Flavin reductase from Actinomycetes offers a binder a mixed surface. Its strands lay out a greasy floor, but between the oily side chains run polar backbone groups, and around the edge sit charged residues and two tyrosines. A good partner has to cover the grease, satisfy the polar groups it buries, and match the charges at the rim, all at once. Here a 66-residue minibinder was changed a few residues at a time, each trial starting from the running best. Every structure and every outcome below was computed, not measured in an assay.

The target sequence: MASTDDLAPVDADVTELRRLLSHQASTVAVVTAPGPPLTGFTATSFTTVSLRPPVVSFCLDTAASSWPAVAVARHVGVHLLAHHQQDLARTFATSGIDRFAAPTRWRPGPEEVPVLADTLAWMLCRVIDRVTVGSHAIVLAEPELLHRADAGSPLLYHRGGYTGLPVAREAAR

The starting binder: GYTEDDEWIAFQNFKAVQVEAGQIIVDGKASPEERQRILELLDAARQRWIRINRALGLPDEFLNIH

The two are predicted to dock like this:
């Protein structure tokens, strides 16, 4: 009768841990790289690999229009998007457009990396490795310069959609 | 068929393998065989996540393919 909600924890195993973690949300990032042409793409796969040494990673399909620039870039910009920036995330996930045209607000940043306006945080990262396997690459990078906004809340990816705090939002179909 | 829970579990697995692969690459102590194995697991986890997304009709915008 009693649900395990009530009291007793279960022993951790990989299957149970993955089920528990199904409730974890993920931040939405935009990665930019210097041109020509200026490049940027929306990443749901941004993650921290290590704090000491400081290493972050993201994955990208090698057929993506952004890959040629990312494949050779010394530095990339990684932008953690604010909760109201769903349209920016969609722009940087749309093929066949100039993602840096209006209404995208951006400026040249250090190491020629485009910096997007009004994000929750951004970092200049030095690319330390790019490893291809199958049809994609994992890119590893070391943050060198950091900037964060004074206040704000993140744009999140969760269960196939964008959401944020305090207003949750499902992905459009 | 798949559900949205299946998509989220697949995404979390992809992210977990990505973290492990990144740690192995940064550490530099894995054999070439161990390194290749984790990269193949990463690709397989990613491909499974993509398949589930597409089977559910979810927008491609989340898939890191642009």
């Amino acid at each position: 009768m009693a649900s395990t909600d009530d009291l007793a924890p279960v022993d951790a195993d990989v299957t149970e841990l993955r089920r528990l973690l199904s409730h974890q949300a993920s931040t939405v990032a935009v990665v930019t790289a210097p041109g020509p042409p200026l490049t940027g793409f929306t990443a749901t796969s941004f993650t921290t690999v290590s704090l000491r040494p400081p290493v972050v990673s993201f994955c990208l399909d090698t057929a993506a229009s952004s890959w040629p620039a990312v494949a050779v870039a010394r530095h990339v910009g990684v932008h953690l998007l604010a909760h109201h920036q769903q349209d920016l995330a969609r722009t940087f996930a749309t093929s066949g457009i100039d993602r840096f045209a209006a209404p995208t607000r951006w400026r040249p940043g250090p190491e020629e990396v485009p910096v997007l306006a009004d994000t929750l945080a951004w970092m200049l990262c030095r690319v330390i490795d790019r490893v291809t396997v199958g049809s994609h690459a994992i890119v590893l990078a070391e943050p060198e310069l950091l900037h964060r906004a004074d206040a704000g809340s993140p744009l999140l990816y969760h269960r196939g959609g964008y959401t944020g705090l305090p207003v949750a939002r499902e992905a459009a179909r | 068929g798949y559900t949205e829970d299946d998509e989220w579990i697949a995404f979390q697995n992809f992210k977990a393998v990505q973290v492990e692969a990144g740690q192995i690459i940064v550490d530099g102590k894995a054999s070439p065989e161990e390194r290749q194995r984790i990269l193949e697991l990463l690709d397989a986890a990613r491909q499974r996540w993509i398949r589930i997304n597409r089977a559910l009709g979810l927008p491609d915008e989340f898939l890191n393919i642009h």

The binder's helix 1 lay along the target's strands, with F14, I25 and V26 on hydrophobic ground and D5 paired with the target's R159. Helix 2 added L39 and L42, and the C-terminal loop, residues 61 to 66, tucked in near the target's T44, D61 and Y162.

Trial 1 made the mutation I65V. I65, in the C-terminal loop, rested against the target's D61. In terms of binding the target, I65V presumably made the binder on par with the running best, so I65 stayed. V65 kept the same contact with D61, which fits so small a trim of one oily side chain.

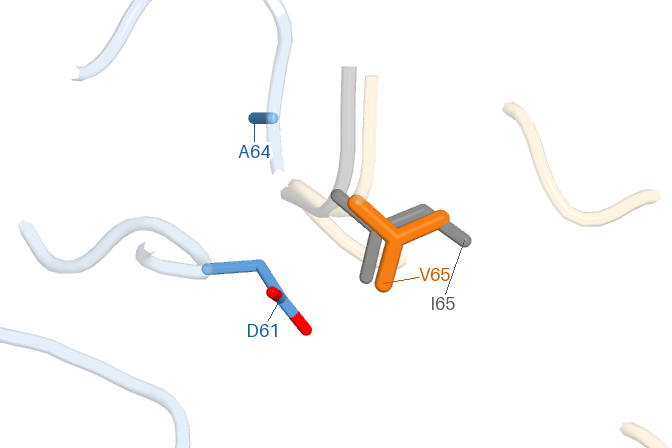
Close-up of I65V, with the old side chain in gray, the new one in orange and the target's D61 and A64 in blue. These views use one predicted model apiece and draw its polar contacts as dashes; the discussion ignores those that don't recur across predictions.

Trial 2 made the mutation N64S, next door in the same loop. N64's side chain hydrogen-bonded to T44, both its side chain and its backbone, and lay against A43. Once N64S was introduced, the interaction between this binder and the target was predicted to strengthen, and S64 was carried forward. S64 hydrogen-bonded to the backbone of T42 instead, nestled against F41 and L60, and kept the backbone pairing with D61. Serine's smaller size probably let the loop settle closer to those two hydrophobic residues.

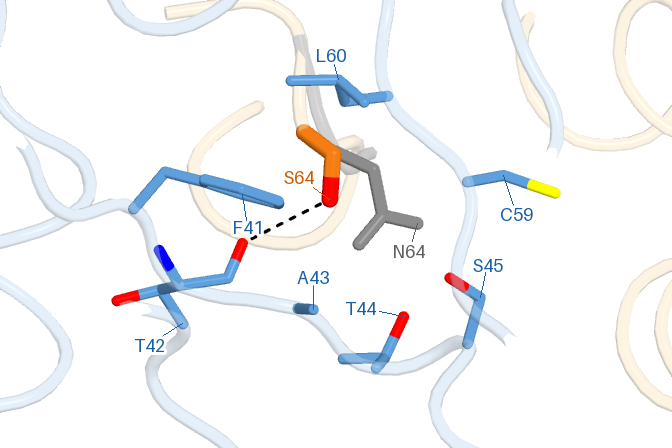
Close-up of N64S beside the target's F41, T42, T44 and L60.

Trial 3 combined D5M/N13A/R46A/L58Q. D5 formed a salt bridge with R159, and R46, on helix 2, formed one with D61 while also touching H136. N13 came only marginally near R18, and L58 sat on G160. D5M/N13A/R46A/L58Q likely made the binder, relative to the running best, a much looser binder, and it was dropped. M5 moved onto S22, A46 kept only H136, and A13 and Q58 had no lasting contact. Two charge pairs vanished together, a plausible cause, though the four mutations can't be separated.

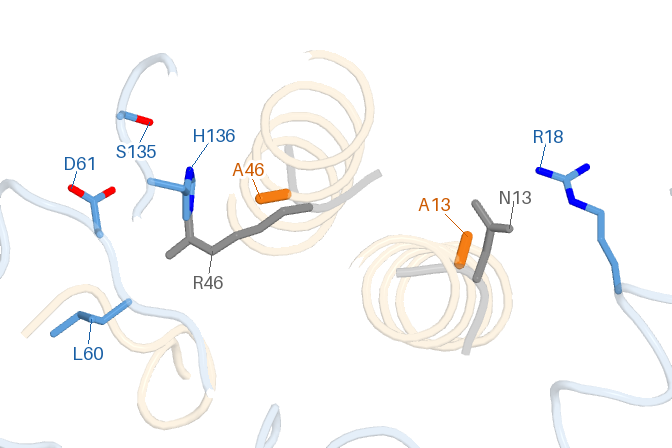
Close-up of R46A and N13A, with the target's R18, D61 and H136.

Trial 4 combined F14P/D43Y/I65K. F14 filled a spot between S45 and C59, D43 hydrogen-bonded to H136 and touched V133, and I65 lay on D61. F14P/D43Y/I65K probably impaired binding severely, and the running best stood. The model gave no reliable placement for the variant, so its new contacts can't be read. Proline inside a helix tends to break it, which may explain much of this.

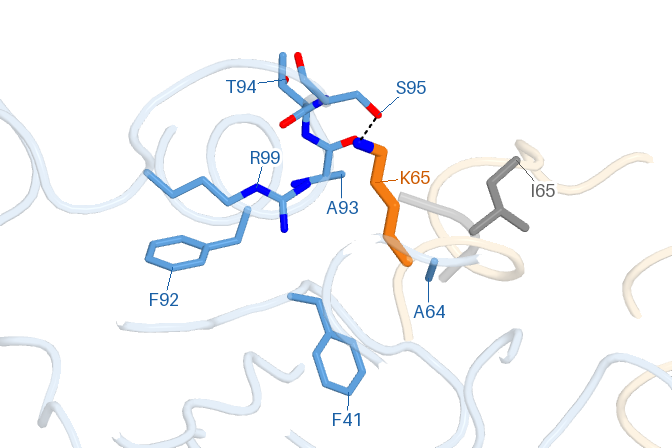
Close-up of I65K near the target's A64, A93, S95 and R99.

Trial 5 combined V17Q/G22F/E61F. V17 and G22, both on helix 1, made only marginal contact, V17 with R18 and G22 with V49, I138 and L140. E61 formed a salt bridge with R90 and also touched Y162. Given V17Q/G22F/E61F, the variant was expected to fall far short of the running best in binding the target, so none was kept. Again the pose was too uncertain to read. Phenylalanine can't replace the charge that E61 offered R90, but the blame can't be assigned within the trio.

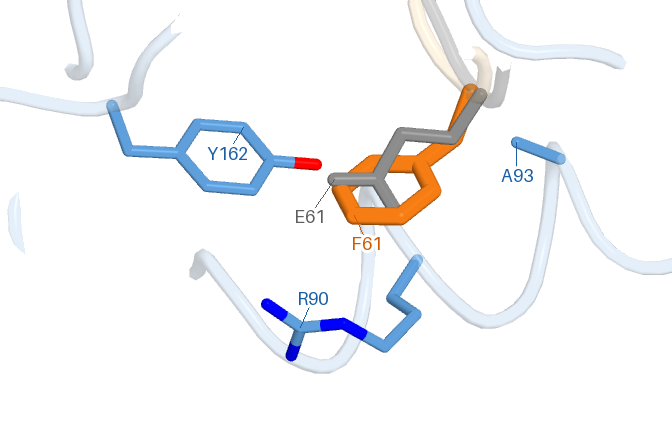
Close-up of E61F with the target's R90, A93 and Y162.

Trial 6 combined D5E/F62H/S64D/H66N. D5 paired with R159, while F62 lay across T44, Y157, G160, G161 and Y162. S64 held the backbone of T42, and H66 hydrogen-bonded to S95 and touched A93. In terms of binding the target, D5E/F62H/S64D/H66N presumably made the binder on par with the running best, which was left unchanged. E5 paired with R19 instead, and H62 kept Y157 and Y162. D64 hydrogen-bonded to S45 and to the backbone of T44, and N66 stayed on A93. Most of the chemistry was conserved, with an acid at 5 and an aromatic ring at 62, which may be why little changed.

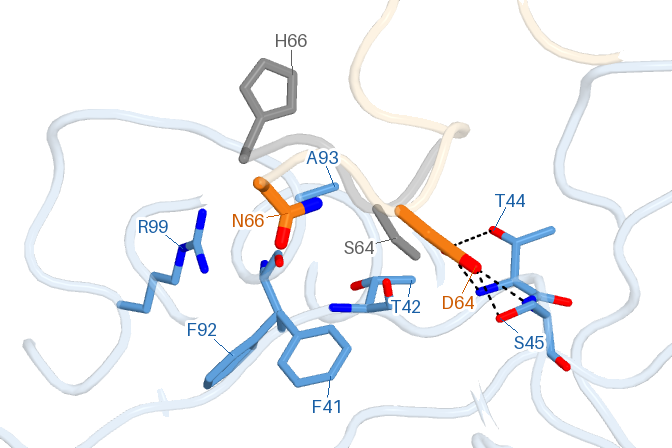
Close-up of S64D and H66N, with the target's T42, T44, S45 and A93.

Trial 7 made the mutation Q12L. Q12, on helix 1, hydrogen-bonded to the backbone of L21 and Q24 and touched S22. Once Q12L was introduced, the interaction between this binder and the target was predicted to persist unaltered, and Q12 remained. L12 gave up the hydrogen bonds but still covered L21 and Q24, and nearby I9 came to rest on R18. Added hydrophobic contact may have offset the lost polar ones.

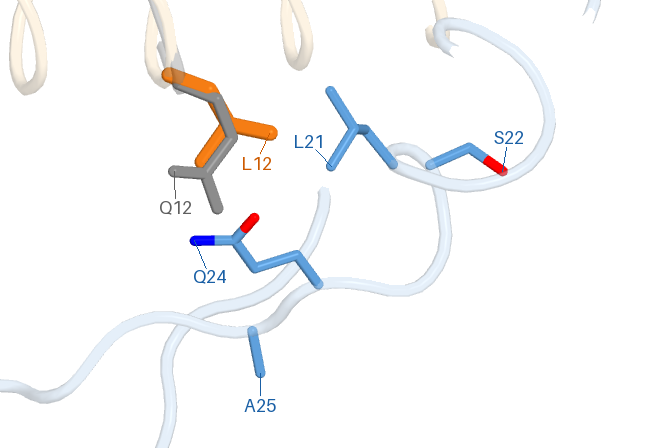
Close-up of Q12L against the target's L21, S22 and Q24.

Trial 8 combined E4L/E7Q/R46K/F62L. E4 hardly reached R159, and E7 hydrogen-bonded to Y157 and to the backbone of G160. R46 paired with D61, and F62 covered T44, the two glycines and both tyrosines. E4L/E7Q/R46K/F62L likely made the binder, relative to the running best, a far looser binder, and it was set aside. Q7 kept E7's contacts and L4 gained one with R159, but K46 lost D61. L62 touched only Y157 and Y162, and the backbone hydrogen bond to T44 was gone. The loss of the aromatic ring at 62 is a reasonable suspect, not a proven one.

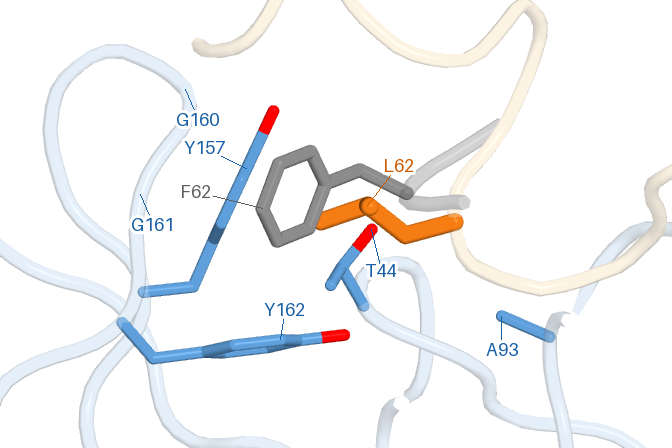
Close-up of F62L with the target's T44, Y157, G160 and Y162.

Trial 9 combined E4Y/E7S/F11I/S64R. E4 was again marginal, E7 held Y157, F11 sat among S26, T44 and Y157, and S64 held T42's backbone beside F41 and L60. E4Y/E7S/F11I/S64R probably impaired binding badly, and the running best was retained. Y4 found R159, but S7 touched nothing and I11 kept only Y157. R64 swung to S95, abandoning F41 and L60. Arginine is long and charged, a poor match for the snug, partly oily spot serine had filled, though the other three mutations may share the blame.

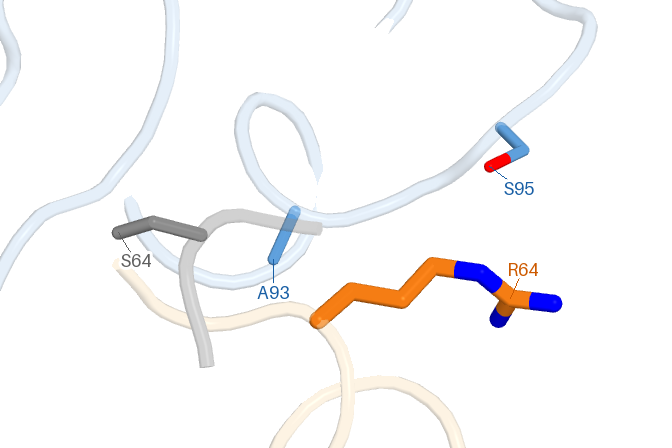
Close-up of S64R with the target's A93 and S95, the old binder laid onto the new pose.

Trial 10 made the mutation P32D, at a helix 2 position with no target contact. Given P32D, the variant was expected to equal the running best in binding the target, and P32 was kept. D32 touched nothing either. E61 did gain a hydrogen bond to Y162, without any visible benefit. A position this far from the target would be expected to matter little.

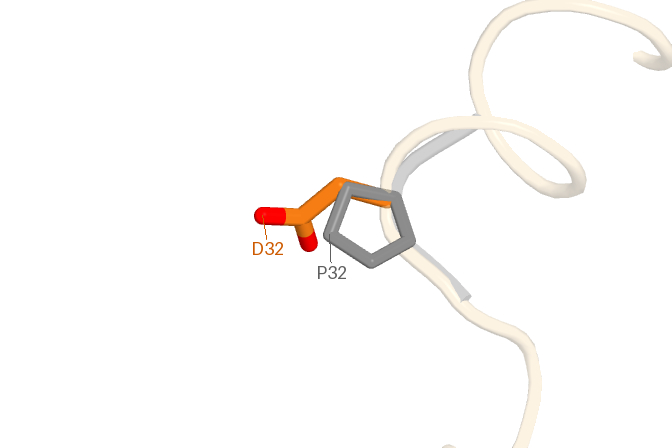
Close-up of P32D, where no target residue is near enough to be drawn.

Trial 11 combined K15G/L39I/N53S/F62V. K15 hydrogen-bonded to S26, L39 covered V131 and V133, N53 only grazed Y157, and F62 held its wide patch around T44 and the tyrosines. In terms of binding the target, K15G/L39I/N53S/F62V presumably made the binder far inferior to the running best, and all four were discarded. No trustworthy pose emerged, so the new contacts are unknown. Valine is much smaller than phenylalanine and has no ring, a likely handicap at 62, but the trial doesn't isolate it.

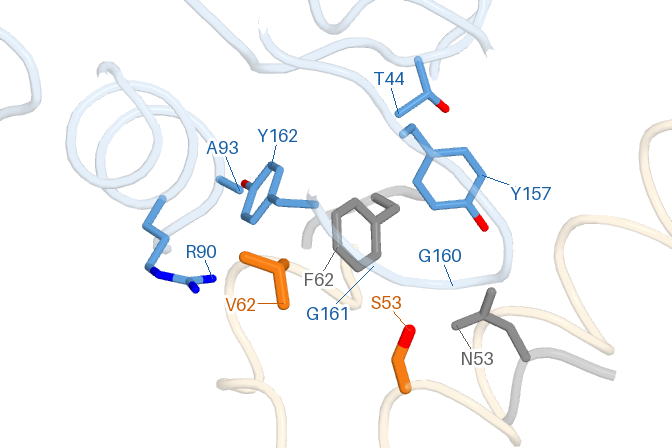
Close-up of F62V and N53S, the variant laid onto the earlier design's pose, with the target's T44, Y157 and Y162.

Trial 12 combined Q12L/G22A/I65V. Q12 held the backbone of L21 and Q24, G22 lay close to V49, I138 and L140 with little real contact, and I65 touched D61. Once Q12L/G22A/I65V was introduced, the interaction between this binder and the target was predicted to strengthen, and all three were carried forward. A22 now touched V49 and L140, while L12 and V65 behaved as they had alone. Since Q12L and I65V had each made no difference singly, G22A is the likeliest contributor, its small methyl group filling a little space against oily neighbors. It was never tried by itself.

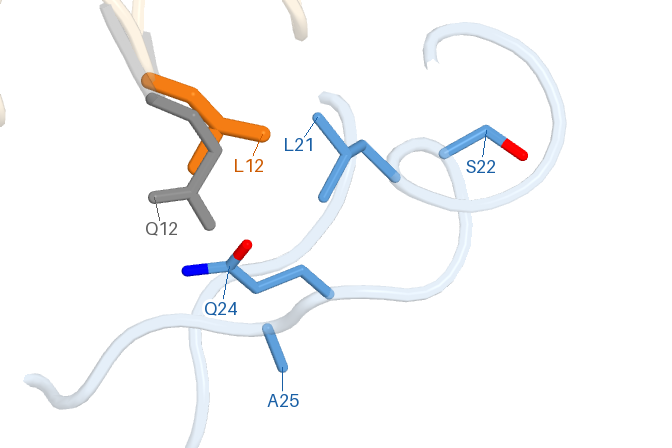
Close-up of Q12L with the target's L21, S22 and Q24.

Trial 13 combined R51E/N53H/V65T/H66Q. R51 and N53, on helix 2, had no steady contact, V65 lay on D61, and H66 hydrogen-bonded to S95 and touched A93. R51E/N53H/V65T/H66Q likely made the binder, relative to the running best, a tighter binder, and it became the new running best. T65 kept D61, and Q66 kept A93 but lost S95. H53 just brushed Y157, and E51 touched nothing. Elsewhere E4 paired with R159 and L58 settled on G160. The new charge pair may have helped, but the contacts don't show which mutation mattered.

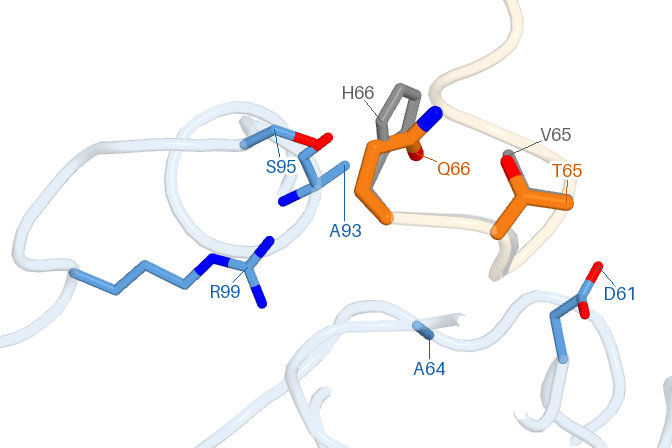
Close-up of H66Q and V65T, with the target's D61, A93, S95 and R99.

Trial 14 made the mutation I9L. I9, on helix 1, rested on R18. I9L probably made no difference to binding, and I9 stayed. L9 kept R18 and added L21, a modest shift between two oily side chains of equal size.

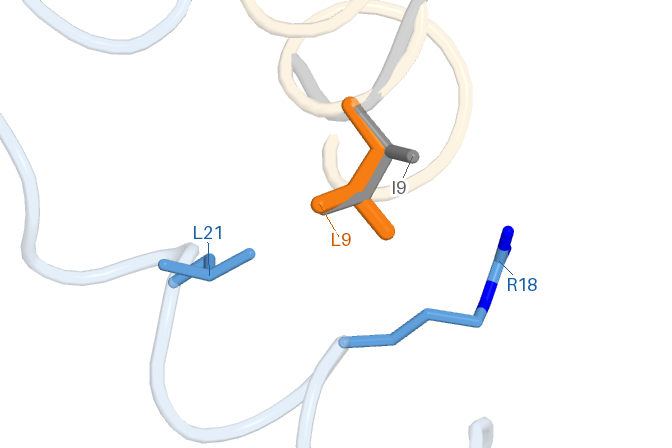
Close-up of I9L with the target's R18 and L21.

Trial 15 made the mutation A22I. A22 touched V49. Given A22I, the variant was expected to fall far short of the running best in binding the target, so A22 stayed. I22 actually reached more of the target, namely V49, S57 and L140. Yet V19 lost T47, and I25 lost D129 and L140. The larger side chain probably crowded its neighbors off their places.

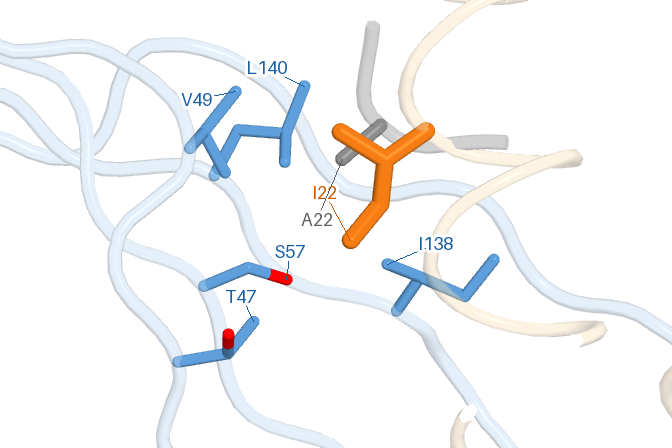
Close-up of A22I with the target's V49, S57 and L140.

Trial 16 combined V19A/L42Q/I50G/Q66E. V19 covered T47, L42 covered I138, I50 touched nothing on the target, and Q66 lay on A93. In terms of binding the target, V19A/L42Q/I50G/Q66E presumably made the binder far inferior to the running best, and none was adopted. A19 barely met T47, Q42 hydrogen-bonded to H136, and E66 made a backbone hydrogen bond to S95. W49 also lost Y157. Putting polar glutamine against I138 may have cost something, but the four can't be untangled.

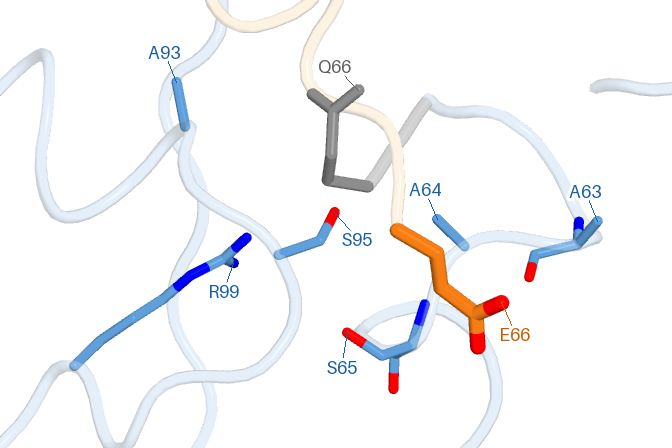
Close-up of Q66E with the target's A93, S95 and R99.

The overall best was therefore the design from trial 13, predicted to be far better than the start. It carries Q12L/G22A/R51E/N53H/N64S/I65T/H66Q.

The final binder: GYTEDDEWIAFLNFKAVQVEAAQIIVDGKASPEERQRILELLDAARQRWIEIHRALGLPDEFLSTQ

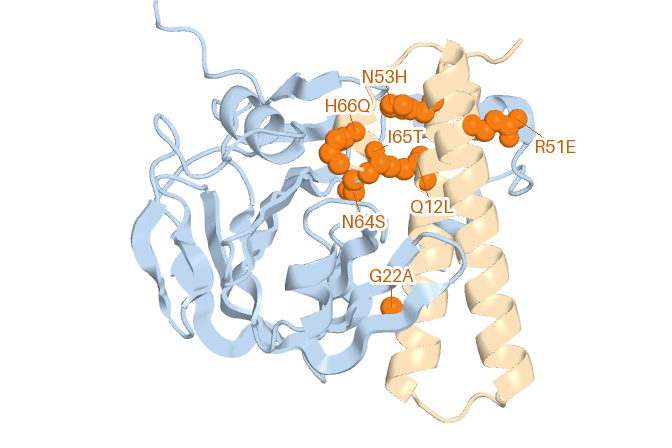
The whole final complex, target in pale blue and binder in pale orange, with the side chains that differ from the start shown as orange spheres.

What does this target want from a binder? The predictions favor oily side chains over its strands: F14, I25, V26, L39 and L42 carry that part of the interface. Position 22 wants something small. Alanine came in with a gain, while isoleucine alone was costly, so more contact is not always better. Position 62 seems to want an aromatic ring: histidine appeared in a group that held level, leucine and valine in groups that fell far behind. Position 64 favors compact, polar serine; aspartate was tolerated in company, whereas arginine came with a large loss.

At the rim, acids suit the target's arginines: E4 and D5 face R159, D6 faces R18, and E61 faces R90. R46 is less clear, since the final design does without its salt bridge to D61. Positions 9, 12 and 65 are forgiving, at least toward the similar-sized or smaller side chains tried. The things to avoid are bulk at 22 and, with less certainty because they were tested only in groups, proline within helix 1, loss of the charge at 61, and polar replacements at 42.